# A nanobody against the N-terminal face of RelE

The surface covered in the models lies mostly near the N-terminus of RelE, the mRNA-degrading endonuclease of a RelBE toxin-antitoxin system from Nocardiopsaceae. It takes in a short strand, two helices and the loop between them. All structures here are computer models, and every effect on binding is predicted from them rather than measured.

Target sequence: MRPITLEPLARRQIQELPATEADEVATALLSLASADDPTLEVDPYMPGGVGPIPYHGVLLTARVEAVVTLYVDHVRVVAVRPRT

Starting nanobody (VHH): EVQLVESGGGVVQPGGSLRLSCAASGFTFSDHVMYWYRQAAGIERELIASISDDRPDKYVDSVKGRFTISRDNSENTMYLQMNSLRAEDTGLYYCAKFDKDSLEVYVANFGGLLVWGQGTLVTVSS

This is the structural model for those sequences.
């Protein structure tokens, strides 16, 4: 599993979620960090071009979305919010 | 204070059955995904099953069709029914939950995000 780093905003946003939604996104982040190719697990976040490494994406669950930056050796979580 | 207490472990012959229980307190049980992990000697804890009220139960392939996770929210208790037990099922069995209020900014492994019980020992031997 690649390490996960949480930006202060993302950490607070997870803590503010209802417990089941927080569990949902935590499970998805672990799956992402363990994936052979994490770029296949997210939608592109940076419209207007193909980003180099690091790769910017949105990890979607049923009720939550996580904005992430994918590095070669770790995952950074930028923001977490309920889906509309 | 969150507390998770496993029980129901024991010694059983191959092909036998056991039912494990996890008694929970200190949080709103029905709001949380609950997990069963196991640990054989000398290896890391392995997630074997999870249960939530609003998602299908999940199992690791090695236990599918043999183990059944369940919960009784009125009793704050999760169960693991283990059938057709094999020698490789021997180990310590733990229940766990994610604790978002203890979340750290750096996570090297998922176990650092969980609250754990003390474990209950299952021994499958002839």
């Amino acid at each position: 599993m690649r390490p996960i780093t949480l930006e202060p905003l993302a950490r607070r946003q997870i803590q503010e979620l209802p417990a089941t939604e927080a569990d949902e996104v935590a499970t998805a982040l672990l799956s992402l960090a363990s994936a052979d190719d994490p770029t296949l697990e997210v939608d592109p976040y940076m419209p207007g071009g193909v980003g180099p490494i690091p790769y910017h994406g949105v990890l979607l669950t049923a009720r939550v979305e996580a904005v992430v930056t994918l590095y070669v050796d770790h995952v950074r979580v930028v923001a977490v919010r309920p889906r509309t | 204070e969150v507390q998770l207490v496993e029980s129901g472990g024991g010694v059983v012959q191959p092909g036998g059955s056991l039912r494990l229980s996890c008694a929970a307190s200190g949080f709103t049980f029905s709001d949380h995904v609950m997990y069963w992990y196991r640990q054989a000697a000398g290896i890391e804890r392995e997630l074997i099953a999870s249960i939530s009220d609003d998602r299908p139960d999940k199992y690791v392939d090695s236990v599918k069709g043999r183990f059944t996770i369940s919960r009784d929210n009125s009793e704050n208790t999760m169960y693991l029914q283990m059938n057709s037990l094999r020698a490789e099922d021997t180990g310590l069995y733990y229940c766990a939950k994610f604790d978002k209020d203890s979340l750290e900014v750096y996570v090297a492994n998922f176990g650092g995000l969980l609250v754990w019980g003390q474990g209950t020992l299952v021994t499958v031997s002839s």

Numbering is sequential along each chain and follows no antibody scheme. Each mutant is made from, and compared with, the incumbent, meaning the best design so far.

## The CDR1 loop

The first mutant changes binder histidine 32 to tryptophan. The starting design has no reliable placement on RelE, so the histidine's partners are unknown. Computed binding goes down. The mutant cannot be placed reliably either, which leaves no contacts to explain the result.

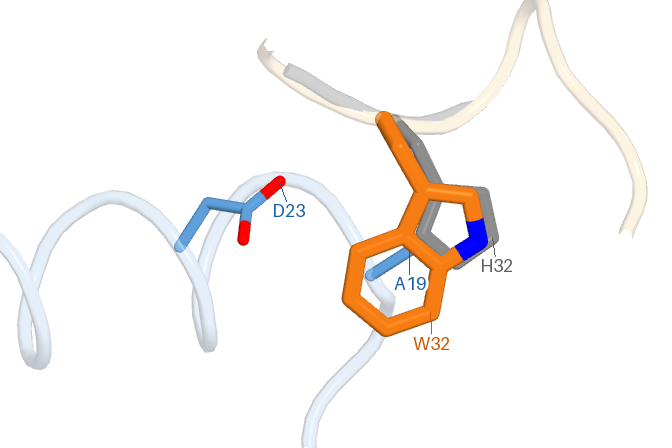
Histidine 32 to tryptophan, with the old side chain in gray, the new one in orange, and target Ala19 and Asp23 in blue. Dashes in these pictures mark polar contacts in a single prediction; the text counts only contacts that most of the models share.

Next door, binder valine 33, whose partners are also unknown, goes to glutamate. Predicted affinity decreases, and the starting design remains the incumbent. The binding mode is still too uncertain to supply a reason.

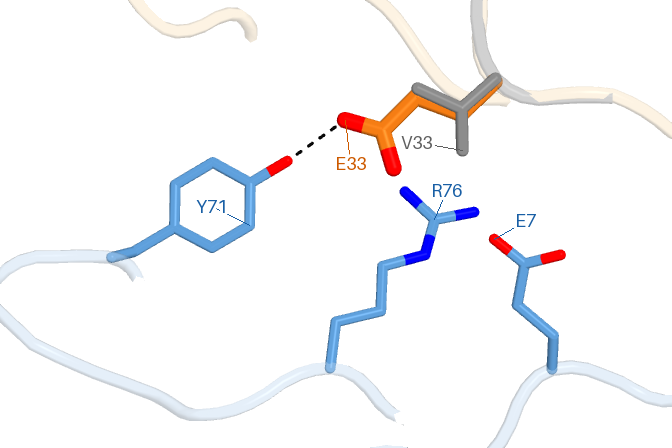
Valine 33 to glutamate, with the old binder laid onto the new pose near target Glu7, Tyr71 and Arg76.

Another substitution at that position takes valine 33 to threonine. Computed binding goes up, and this mutant becomes the incumbent. The nanobody now has a credible pose, in which Thr33 rests against target Asp23 and hydrogen-bonds to it through the binder backbone. A small polar residue plausibly suits this acidic neighbor better than hydrophobic valine or negatively charged glutamate.

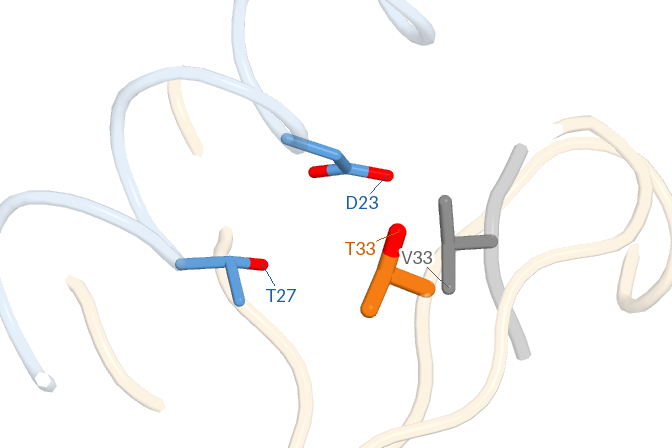
Valine 33 to threonine, with target Asp23 and Thr27.

## CDR3 between the strand and the helices

Binder phenylalanine 110 to leucine alters a residue whose ring lies against target Ile4, Leu6, Ala26, Leu29 and Leu30, and whose backbone pairs with that of Ile4. Predicted affinity is about the same, so the incumbent stays. Leu110 contacts target Met1 and Leu30 and lacks the backbone bond. The loop also rearranges: binder Lys100 trades target Ala19 for Gln15, binder Ser102 loses a hydrogen bond to target Arg11, and binder Leu103 meets target Arg11 and Ile14. These gains may offset the losses.

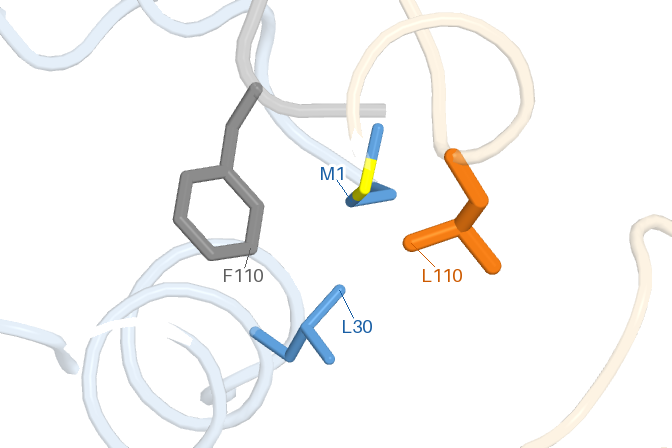
Phenylalanine 110 to leucine, with the old binder laid onto the new pose near target Met1 and Leu30.

Binder glutamate 104, which only grazes target Arg11, goes to tryptophan. Computed binding goes down sharply, and the mutant has no dependable pose. So light a contact hardly explains the drop, though losing a negative charge near the arginine or fitting a bulky ring into the loop could contribute.

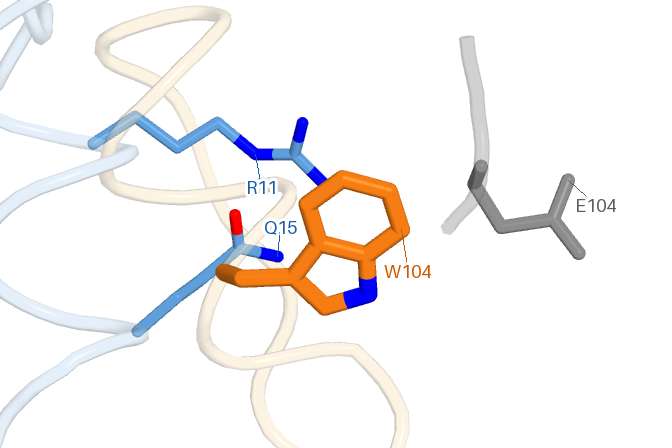
Glutamate 104 to tryptophan, laid onto the earlier design's pose, with target Arg11 and Gln15.

## Along the second helix

In CDR2, binder arginine 55 to glycine removes a side chain that leans on target Glu24 and forms a salt bridge with it, while also lying close to target Arg63. Predicted affinity increases, and the substitution is carried forward. Gly55 makes no consistent contact with RelE. Relief of repulsion between the two arginines may outweigh the lost salt bridge, and glycine may also let the loop turn more easily.

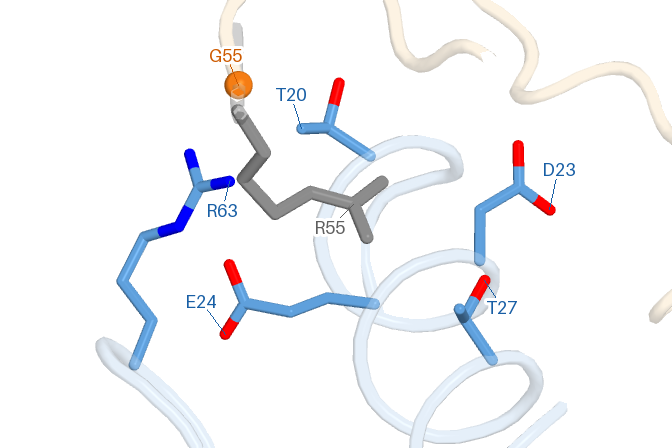
Arginine 55 to glycine, with target Thr20, Asp23, Glu24, Thr27 and Arg63.

In the same loop, binder aspartate 53 to glycine removes a side chain that hydrogen-bonds to target Thr20. Computed binding goes down, so Asp53 stays. The glycine has no lasting contact, and CDR3 shifts too. Binder Lys100 moves its backbone hydrogen bond from target Arg11 to Gln15, and binder Ser102 and Leu113 let go of Arg11 as Leu103 engages it. The missing bond to Thr20 is a likely cause, although the shift may share in it.

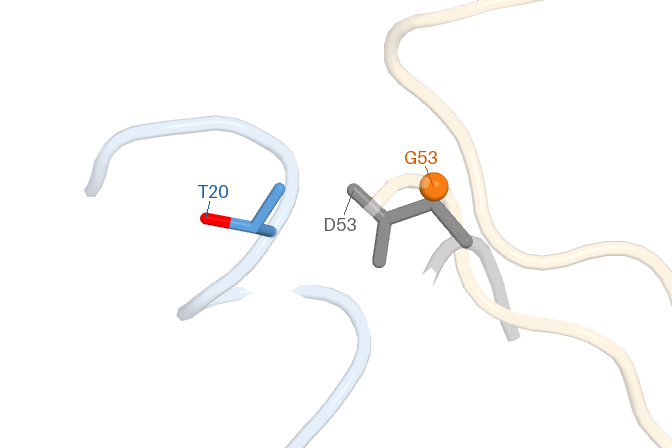
Aspartate 53 to glycine, with target Thr20.

At the base of CDR3, binder phenylalanine 98 goes to valine. The ring sits against target Ile14, Ala22 and Ala26, spanning both helices. A large decrease in predicted affinity follows, and the model no longer places the nanobody with confidence. Valine is hydrophobic but probably too short to cover this patch.

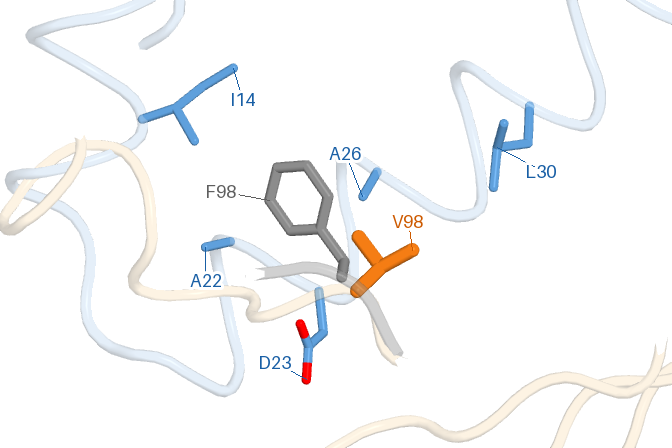
Phenylalanine 98 to valine, laid onto the earlier design's pose, with target Ile14, Ala22, Asp23, Ala26 and Leu30.

In CDR1, binder aspartate 31 to glutamate lengthens a residue that brushes target Ala19, Thr20 and Asp23. Computed binding holds roughly level, and the incumbent is retained. Glu31 still skims Thr20 and Asp23, consistent with a rim position that accepts either acid.

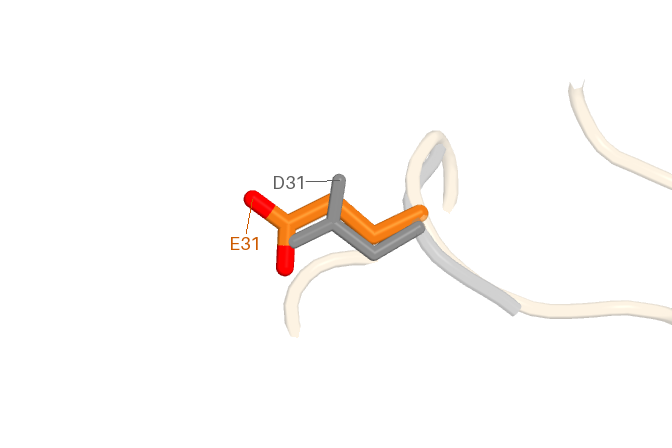
Aspartate 31 to glutamate, with no target residue close enough to be drawn.

## CDR3 from the N-terminus to the loop between the helices

Binder glycine 111, which has no regular partner on RelE, goes to glutamine. Computed binding goes up, giving a new incumbent. Gln111 lightly touches target Arg2, Ile4, Leu30 and Ala33. Its long polar side chain may help by reaching surface that glycine cannot, though these faint contacts are only a partial explanation.

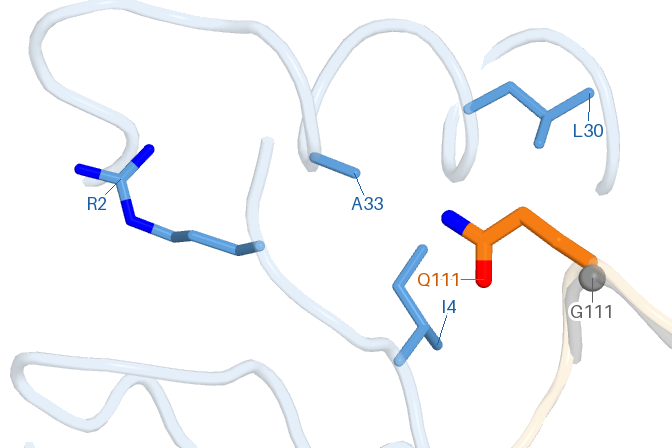
Glycine 111 to glutamine, with target Arg2, Ile4, Leu30 and Ala33.

The next substitution is binder lysine 100 to threonine. The lysine makes a backbone hydrogen bond to target Arg11, bonds to the backbone of Gln15 and Leu17, and lies across Ala19 and Ala22. Predicted affinity decreases steeply, and no trustworthy pose remains. Lysine probably delivers its amine to exposed carbonyls at the end of the first helix, a reach that threonine lacks.

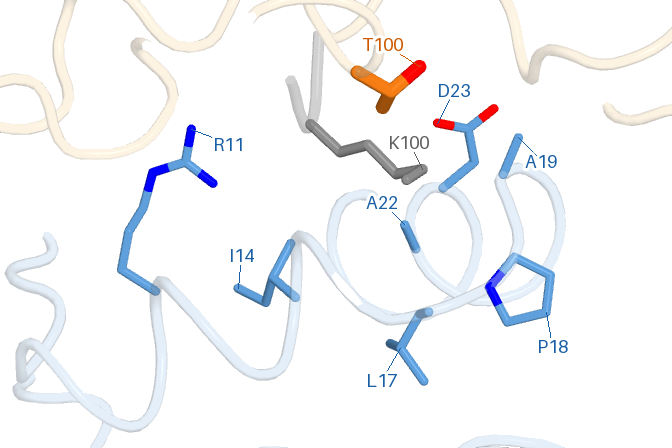
Lysine 100 to threonine, laid onto the earlier design's pose, with target Arg11, Ile14, Leu17, Pro18, Ala19, Ala22 and Asp23.

Binder phenylalanine 98 to proline again replaces the ring that covers target Ile14, Ala22 and Ala26. Computed binding goes far down, and the placement becomes uncertain. Proline may distort the backbone, but since valine fares similarly, loss of the large ring is the simpler inference.

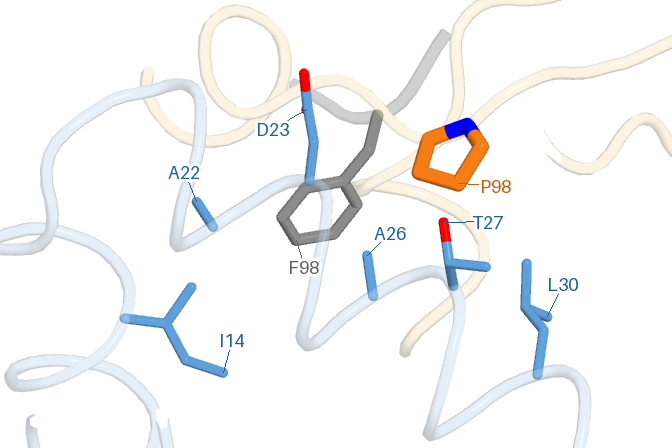
Phenylalanine 98 to proline, with target Ile14, Ala22, Asp23, Ala26, Thr27 and Leu30.

## The middle of CDR3 and the target strand

Binder alanine 108, in marginal contact with target Ile4 and Thr5, goes to asparagine. Predicted affinity increases, and the mutant takes over as incumbent. Asn108 touches the same residues just as lightly, so the contacts do not explain the gain.

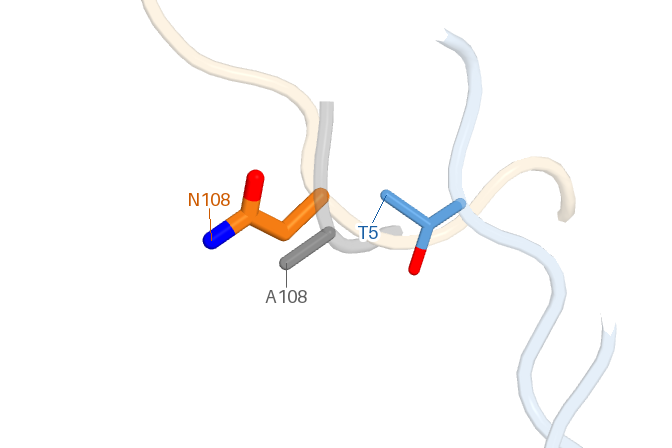
Alanine 108 to asparagine, with target Thr5.

Binder leucine 103 to threonine changes a residue with no persistent target contact in the incumbent. There is little change in computed binding, and leucine is kept. Thr103 also stays clear of RelE, which probably accounts for the tolerance.

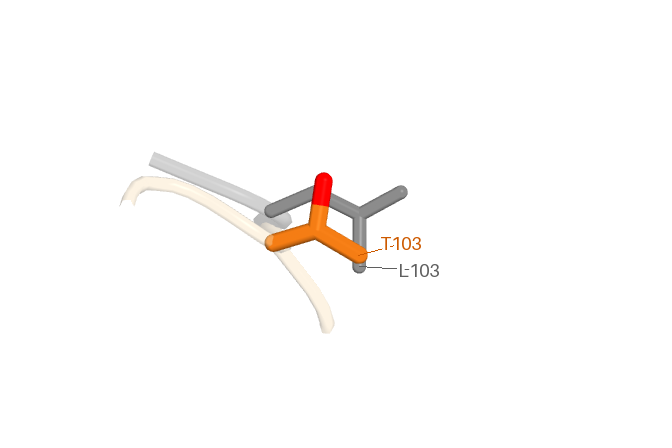
Leucine 103 to threonine, with no target residue near enough to be drawn.

Binder asparagine 109, which just reaches target Pro3 and Ile4, goes to tyrosine. Predicted affinity decreases, and the substitution is dropped. Tyr109 does settle against Pro3, so added packing is not enough. The ring may disturb the way the loop lies along the strand.

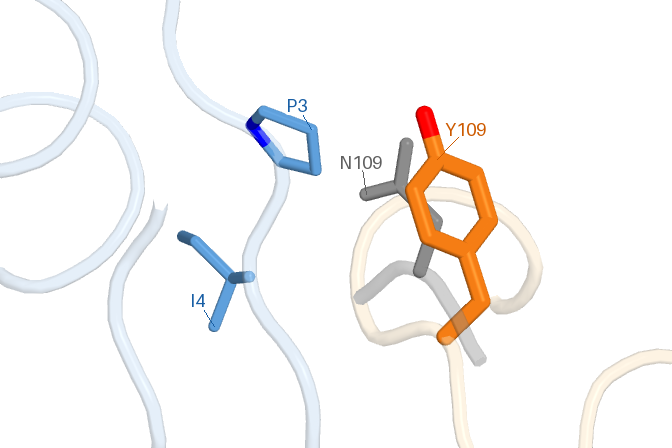
Asparagine 109 to tyrosine, with target Pro3 and Ile4.

A double mutant combines binder valine 107 to serine with phenylalanine 110 to leucine. Val107 has no stable contact, while Phe110 pairs with the backbone of target Ile4 and covers Ile4, Leu6, Ala26, Leu29 and Leu30. Computed binding goes up, and both substitutions are kept. Ser107 grazes target Arg11, and Leu110 retains the backbone bond and all the packing partners except Ala26. Binder Asn108 gains a backbone-to-backbone hydrogen bond with target Leu6, so longer pairing along the strand may be the reason. Leucine alone is neutral in an earlier background and serine is untested alone, so neither can take the credit.

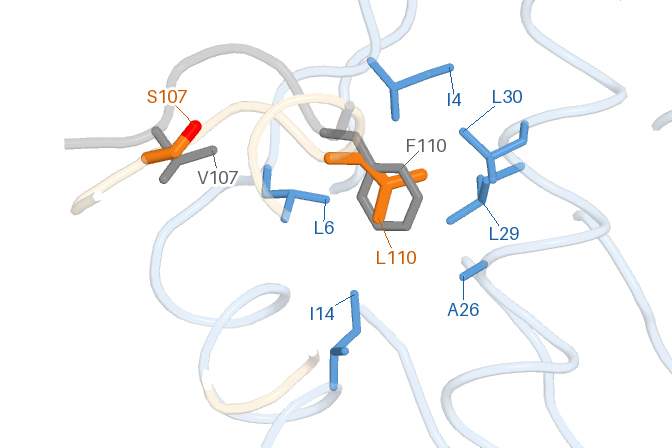
Valine 107 to serine and phenylalanine 110 to leucine, with target Ile4, Leu6, Ile14, Ala26, Leu29 and Leu30.

## The whole interface

The double mutant is the best design overall, and differs from the start by Thr33, Gly55, Ser107, Asn108, Leu110 and Gln111. Its predicted affinity is far higher than that of the starting nanobody, and its interface is modelled with moderate confidence.

Final sequence: EVQLVESGGGVVQPGGSLRLSCAASGFTFSDHTMYWYRQAAGIERELIASISDDGPDKYVDSVKGRFTISRDNSENTMYLQMNSLRAEDTGLYYCAKFDKDSLEVYSNNLQGLLVWGQGTLVTVSS

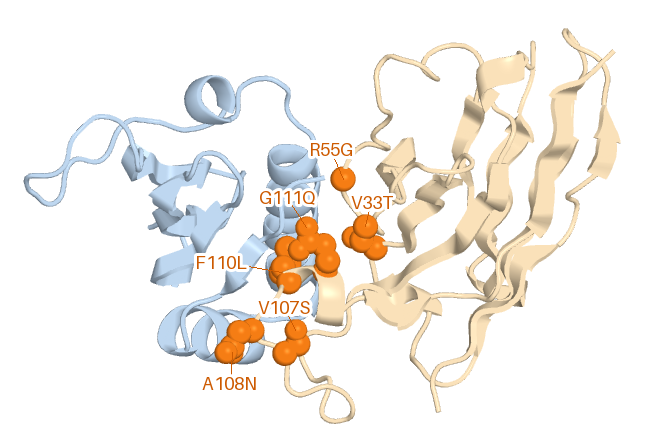
The final complex, with the target in pale blue, the binder in pale orange, and side chains that differ from the start as orange spheres.

The predictions favor an interface carried mainly by CDR3. On the helices, they call for a large hydrophobic ring at binder position 98, over target Ile14, Ala22 and Ala26, and a long hydrogen-bond donor at 100, where lysine reaches the backbone of target Gln15 and Leu17. Along the strand they favor bonds to the target's main chain: binder Asn108 pairs with Leu6, Leu110 pairs with Ile4, and Gln111 bonds to Arg2 and Ile4. Either leucine or phenylalanine at 110 can cover the adjacent hydrophobic patch, while binder Leu113 and Leu114 rest on target Arg11 and Leu30, respectively.

In the other loops, the models favor polar partners. Binder Thr33 meets target Asp23, binder Tyr35 hydrogen-bonds to target Thr27, and binder Asp54 forms a salt bridge with target Arg63. Aspartate is preferred to glycine at 53, and glycine to arginine at 55.

The predictions argue against shortening binder residues 98 or 100, placing an acid at 33, or introducing large aromatics at 32, 104 or 109. A positive charge beside target Arg63 is probably also best avoided.